Q: The target is the bacterial molybdopterin synthase sulfur carrier subunit.

Its sequence is: MNIQVLYFAKLREKLGVSAETLDLPDGAAMVAMLLDVLRARGGVWTEALAAGGSFRVAVNQELAEMTMPLEDGDEVAIFPPVTGG

The starting minibinder is: SILYYLNLGLSLKAIMQIMNFARNNLADYLKLTNKKASDLTQEDWDLLMEDGRFYARVYVKQAGGDEKQIQVGIQLYKEELEKNIEAYKKAEQ

A: Every structure and binding effect discussed here is predicted by computation, not measured.

Q: The first variant is Lys61Met, in the binder's helix 3, where the lysine forms a salt bridge with the target's Glu62. What happens?

A: It ranks about level with the starting design, which remains the template, the best design so far and the basis for the next variant. Methionine gives up the salt bridge and only grazes the target's Gln61, so that charge pair seems to contribute little.

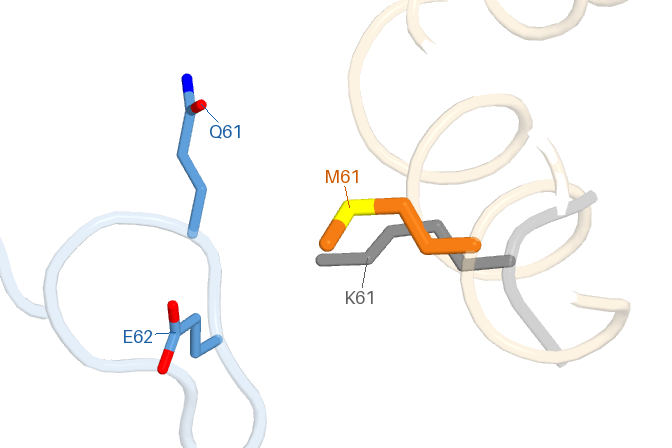
Lys61Met beside target Gln61 and Glu62, with the old side chain in gray, the new one in orange and target residues in blue. Only one of the repeated predictions is pictured each time, with dashes for its possible hydrogen bonds; a bond that most other predictions lack is treated as absent in the text.

Q: Binder Leu47, also in helix 3, rests against the target's Arg12. How does Leu47Asp fare?

A: Computed binding goes down, so leucine stays. The aspartate keeps the contact with Arg12 and adds a salt bridge to it, but also sits near the target's Glu13. Repulsion between the two acids, along with the loss of nonpolar surface, may outweigh the new attraction.

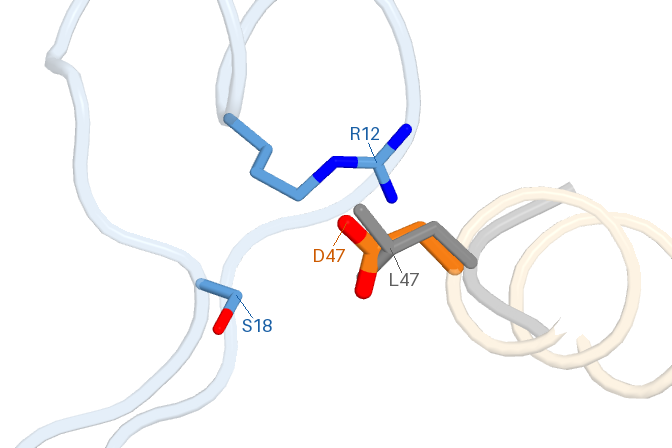
Leu47Asp with target Arg12 and Ser18.

Q: Tyr55 in helix 3 touches the target's Ala9 and Phe79 and hydrogen-bonds to its backbone at Pro80. What does Tyr55Phe do?

A: The ranking hardly moves, and the template is unchanged. Without the hydroxyl the hydrogen bond disappears, but the ring lies against Phe79 and Pro80. Binder Phe21 and Asp28 also reach target Ala9 and Lys10, respectively. The hydrogen bond appears dispensable, or at least easily offset.

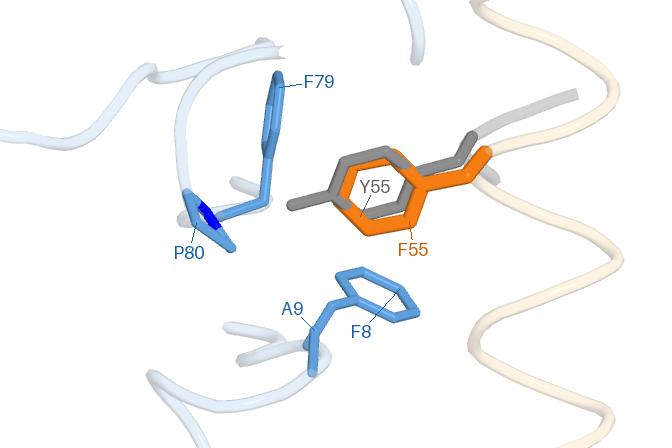
Tyr55Phe among target Phe8, Ala9, Phe79 and Pro80.

Q: In the binder's helix 2, Leu32 lies against target Lys10 and Glu13. What about Leu32Arg?

A: This variant is expected to be a much weaker binder and is set aside. Arginine still touches Lys10 and forms a salt bridge with Glu13, while binder Tyr55 leaves target Ala9. Lysine and glutamate have nonpolar stems beneath their charged tips, and leucine probably covers those in a way that a charge pair cannot replace.

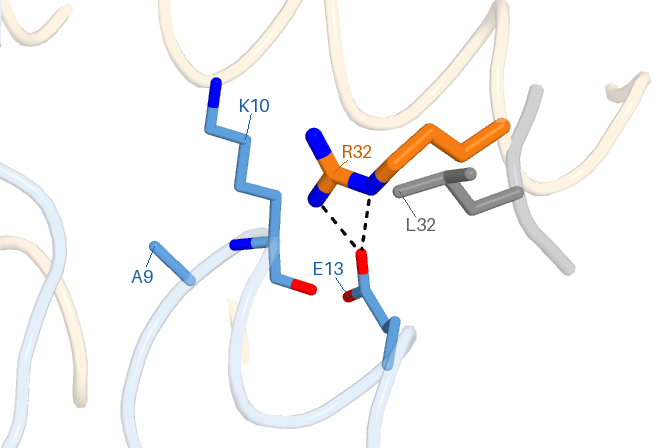
Leu32Arg near target Ala9, Lys10 and Glu13.

Q: Back in helix 3, Arg57 leans on the target's Gln61. How does Arg57Gln compare?

A: It ranks higher and becomes the template. The new glutamine hydrogen-bonds to Gln61. Elsewhere, binder Gln17, Phe21 and Asp28 pick up target Val82, Ala9 and Lys10, respectively, while binder Tyr55 loses its contacts with target Ala9, Phe79 and Pro80. A less bulky side chain may let the binder settle differently, so the gain need not come from the hydrogen bond itself.

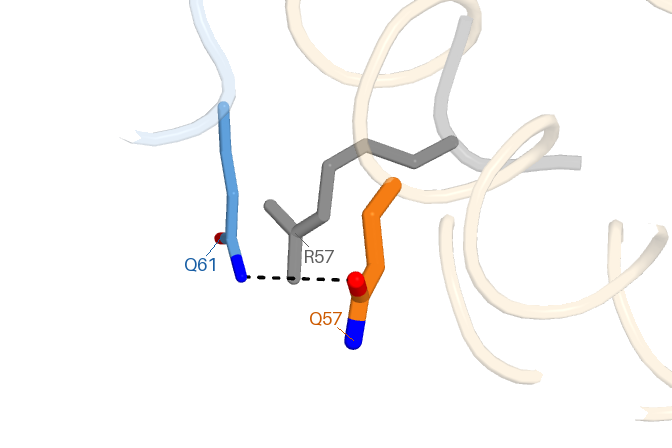
Arg57Gln beside target Gln61.

Q: In this template, Phe54 of helix 3 sits among target Phe8, Ala77 and Phe79. What follows from Phe54Asn?

A: Computed binding falls sharply, and phenylalanine is retained. The prediction finds no reliable placement for this binder, so there are no new contacts to describe. A small polar amide is presumably a poor substitute for an aromatic ring on such a hydrophobic patch.

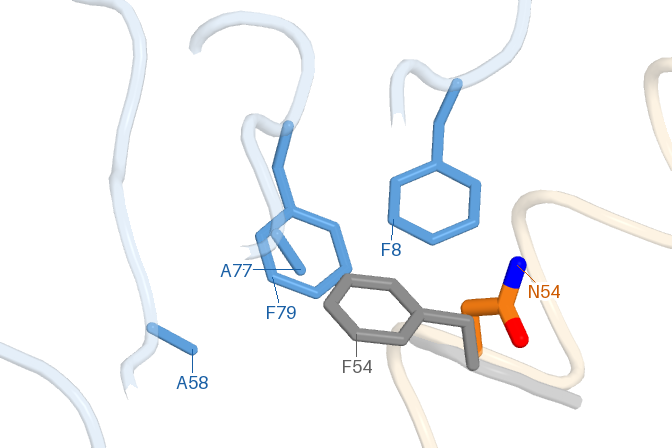
Phe54Asn with target Phe8, Ala58, Ala77 and Phe79.

Q: And Gln57Tyr, replacing the binder glutamine that hydrogen-bonds to target Gln61?

A: That ranks lower than the template, so Gln57 stays. Tyrosine touches Gln61 without the hydrogen bond. Binder Tyr55 recovers target Phe79 and Pro80, but binder Val58 loses target Gln61 and Leu63, and binder Gln17 loses target Val82. Like arginine, tyrosine may be too bulky here for the surrounding residues to fit well.

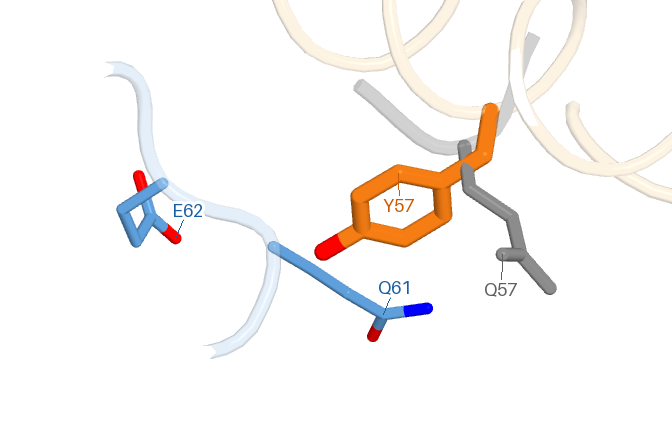
Gln57Tyr next to target Gln61.

Q: Tyr59, further along helix 3, contacts target Leu63, Phe79 and Val82. What is the effect of Tyr59Phe?

A: Computed binding is essentially unchanged, and the template keeps tyrosine. Phenylalanine holds on to Val82 alone. Binder Tyr55 regains its original contacts, while binder Gln17, Phe21 and Asp28 lose those they had acquired. These shifts may roughly cancel.

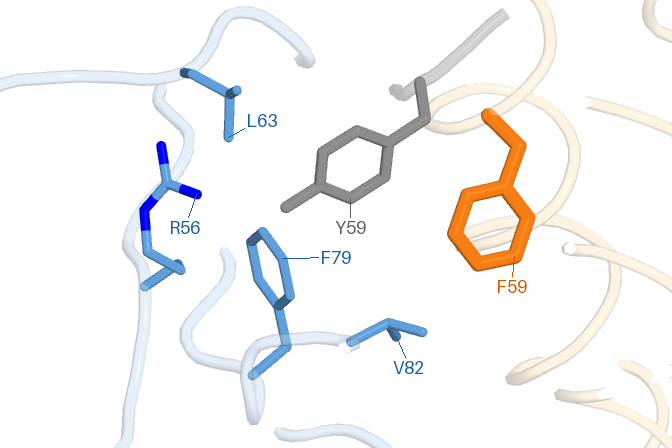
Tyr59Phe among target Arg56, Leu63, Phe79 and Val82.

Q: Leu32 in helix 2 now touches target Lys10, Glu13 and Lys14. Where does Leu32Asn rank?

A: Far lower, so it is not carried forward. Asparagine reaches only Glu13. Binder Gln17, Asp28 and Val58 also lose contacts, although Tyr55 regains its original ones. With both a long charged residue and a short neutral one faring badly, the likely requirement is leucine's hydrophobic bulk.

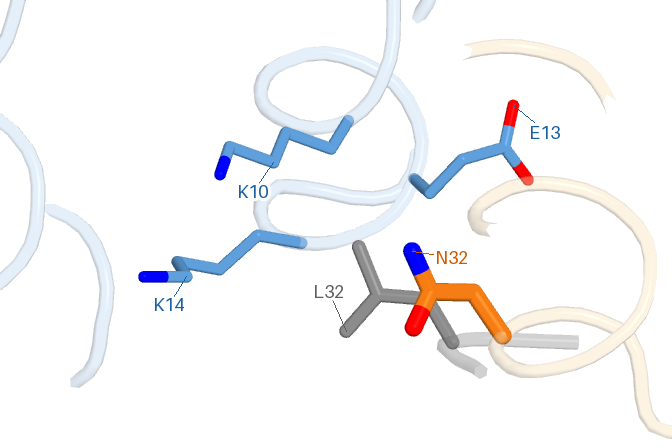
Leu32Asn with target Lys10, Glu13 and Lys14.

Q: What about Phe54Ile, at the binder ring that meets target Phe8, Ala77 and Phe79?

A: A much weaker binder is expected, and Phe54 again stays. Isoleucine touches the same residues, while binder Val58 gains target Phe79 and binder Tyr59 loses target Leu63. Those contacts do not explain so large a drop. Taken with the asparagine variant, it suggests that the patch needs a broad, flat ring as well as hydrophobicity.

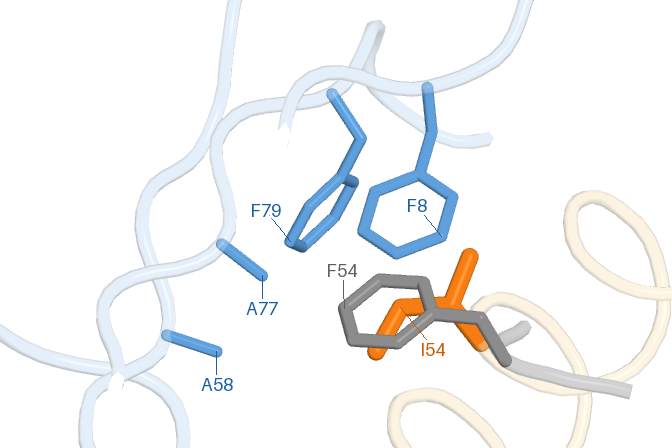
Phe54Ile among target Phe8, Ala58, Ala77 and Phe79.

Q: The template's Tyr55 currently rests on target Val82. What happens with Tyr55Val?

A: Computed binding goes up, making this the new template. Valine itself only brushes Val82, but helix 2 gains contacts: Met16 meets target Gly85, Asn20 hydrogen-bonds to the target backbone at Thr83, and Phe21 meets target Pro80. Binder Lys61 loses its salt bridge with target Glu62, and binder Gln62 leaves target Leu63. Since phenylalanine made little difference here, removing the ring may be what lets the target's C-terminal tail lie against helix 2.

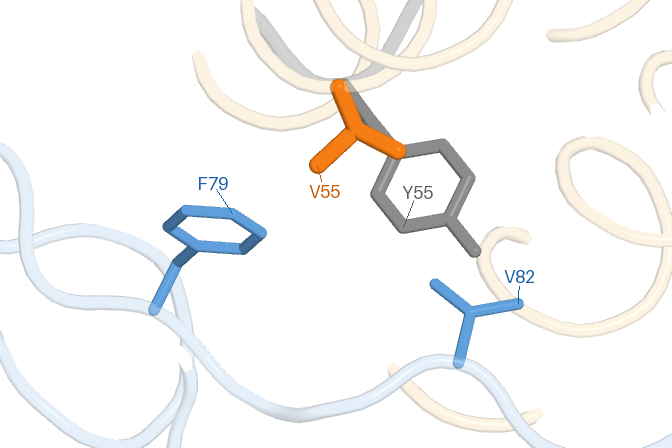
Tyr55Val near target Phe79 and Val82.

Q: Asp51 in helix 3 touches target Ala9, hydrogen-bonds to its backbone and forms a salt bridge with target Arg12. How does Asp51Pro do?

A: It ranks far below the template and is dropped. No dependable bound arrangement is predicted. Proline can make neither of the aspartate's polar interactions, and it also tends to disrupt helices. Either effect could be responsible, and this variant cannot separate them.

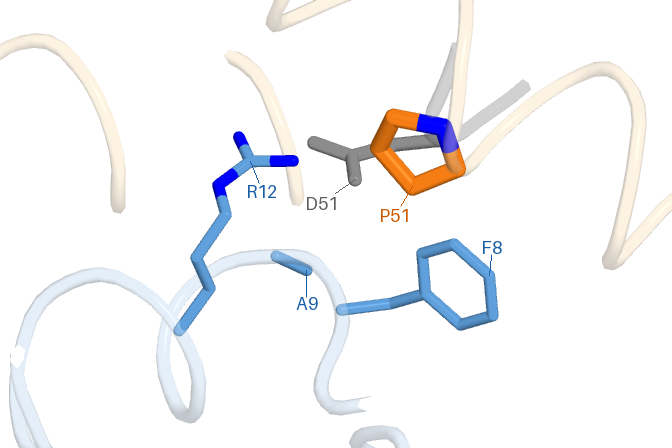
Asp51Pro with target Phe8, Ala9 and Arg12.

Q: Ala14, in the binder's helix 2, has no consistent contact with the target. What does Ala14Val give?

A: The variant is expected to be a stronger binder and takes over as the template. Valine has no consistent target contact either. Binder Val55 now sits more firmly on target Val82, and binder Phe21 leaves target Pro80. The contacts offer no clear explanation, though a change in the binder's internal packing is possible.

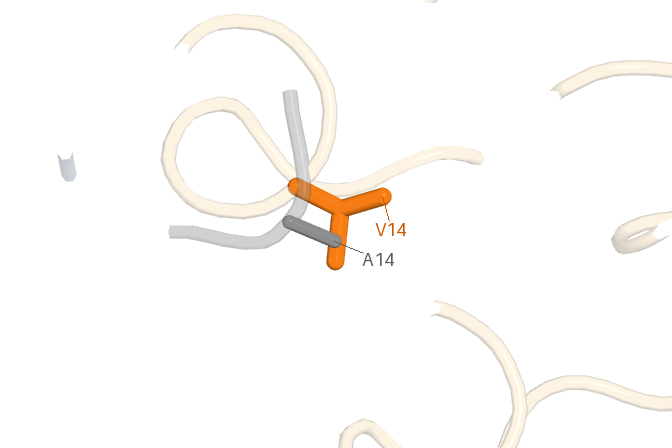
Ala14Val, with no target residue near enough to be drawn.

Q: Val58 in helix 3 lies against target Gln61 and Leu63. What about Val58Met?

A: Computed binding drops, so valine is kept. Methionine retains only Gln61. Binder Phe21, Lys61 and Gln62 gain contacts, but binder Val55 loses target Val82, and binder Tyr59 loses target Leu63 and Phe79. The longer side chain probably disturbs the hydrophobic packing around it.

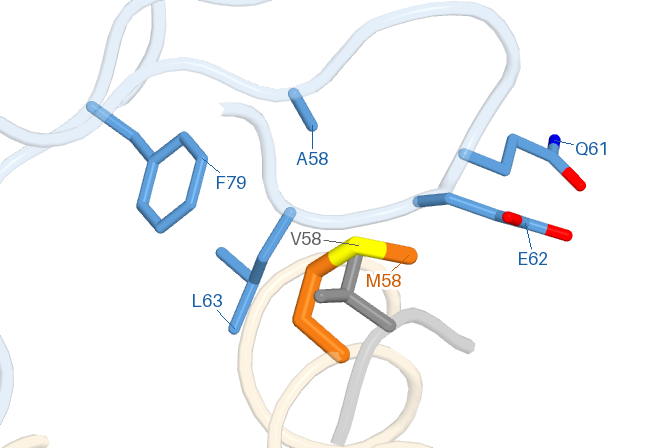
Val58Met among target Ala58, Gln61, Glu62, Leu63 and Phe79.

Q: Binder Val55 contacts target Val82. How does Val55Ile compare?

A: The two rank about equally, and valine remains. Isoleucine touches target Phe79 as well as Val82, with no evident benefit. Either branched aliphatic residue seems compact enough for this space.

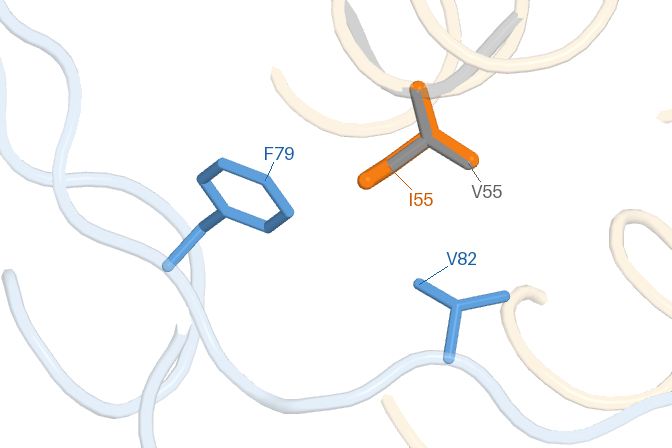
Val55Ile beside target Phe79 and Val82.

Q: What does Gln57Lys do, given the binder glutamine's hydrogen bond to target Gln61?

A: Computed binding holds steady, and the template stays as it is. Lysine rests against Gln61 without that bond, so the bond appears optional and a positive charge tolerable. Glutamine and lysine both lack the large, flat end groups of arginine and tyrosine, which may be what matters.

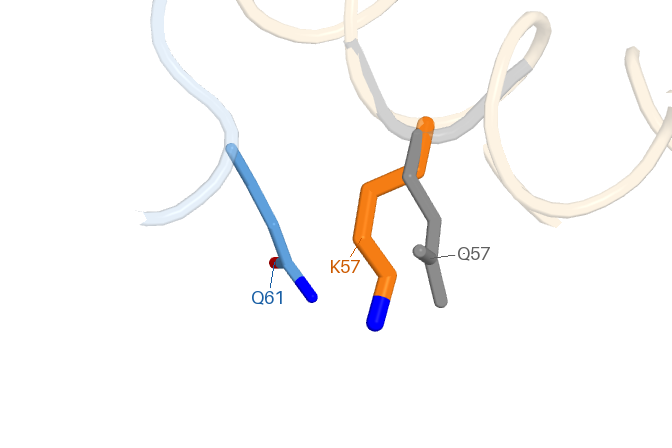
Gln57Lys with target Gln61.

Q: Met16 in helix 2 lightly brushes target Thr83, Gly84 and Gly85. How does Met16Thr fare?

A: It ranks much the same and is not adopted. Threonine lies against Gly84 and Gly85. This spot at the tip of the target's tail seems to accept quite different side chains.

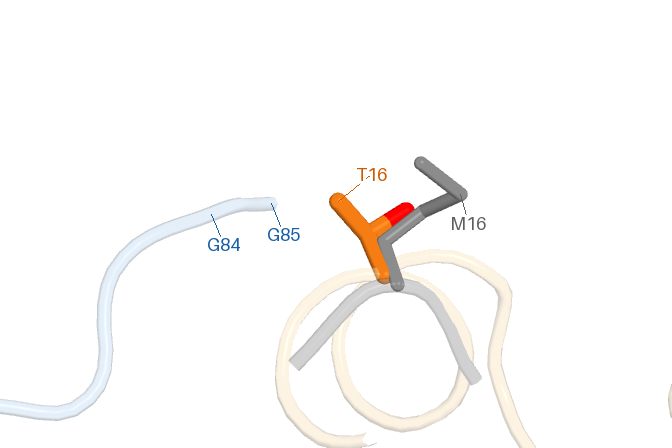
Met16Thr near target Gly84 and Gly85.

Q: Which design ranks highest overall?

A: The one carrying Ala14Val, Tyr55Val and Arg57Gln. It is expected to be a much stronger binder than the starting design, and its interface is predicted with confidence.

Its sequence is: SILYYLNLGLSLKVIMQIMNFARNNLADYLKLTNKKASDLTQEDWDLLMEDGRFVAQVYVKQAGGDEKQIQVGIQLYKEELEKNIEAYKKAEQ

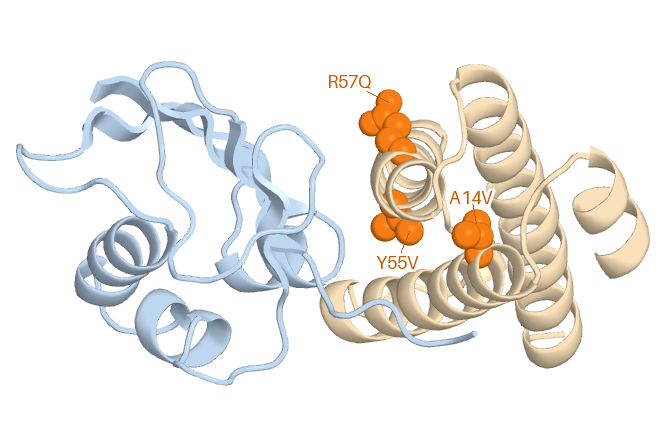
The whole final complex, with the target in pale blue, the binder in pale orange and side chains that differ from the start as orange spheres.

Q: What does this target want from a binder?

A: The predictions favor three main anchors. Binder Phe54 puts an aromatic ring on target Phe8, Ala77 and Phe79. Binder Leu32 supplies hydrophobic bulk against target Lys10, Glu13 and Lys14. Binder Asp51 offers a carboxylate to the target's Arg12 and Ala9 backbone, though its only comparison is with proline.

Around these, they favor compact side chains on the binder: valine or isoleucine at 55, valine at 58, and the slender glutamine or lysine at 57. Leucine is preferred to aspartate at 47, and valine to alanine at 14. In the best model, binder Gln17, Asn20 and Phe21 hold the target's tail, while binder positions 16, 59 and 61 each tolerate the one mutation tried.

The predictions argue against polar residues at 32, losing the ring at 54, proline at 51, and bulkier side chains at 55, 57 and 58. They also discourage trading a leucine for a salt bridge, even where the target residues facing it are charged.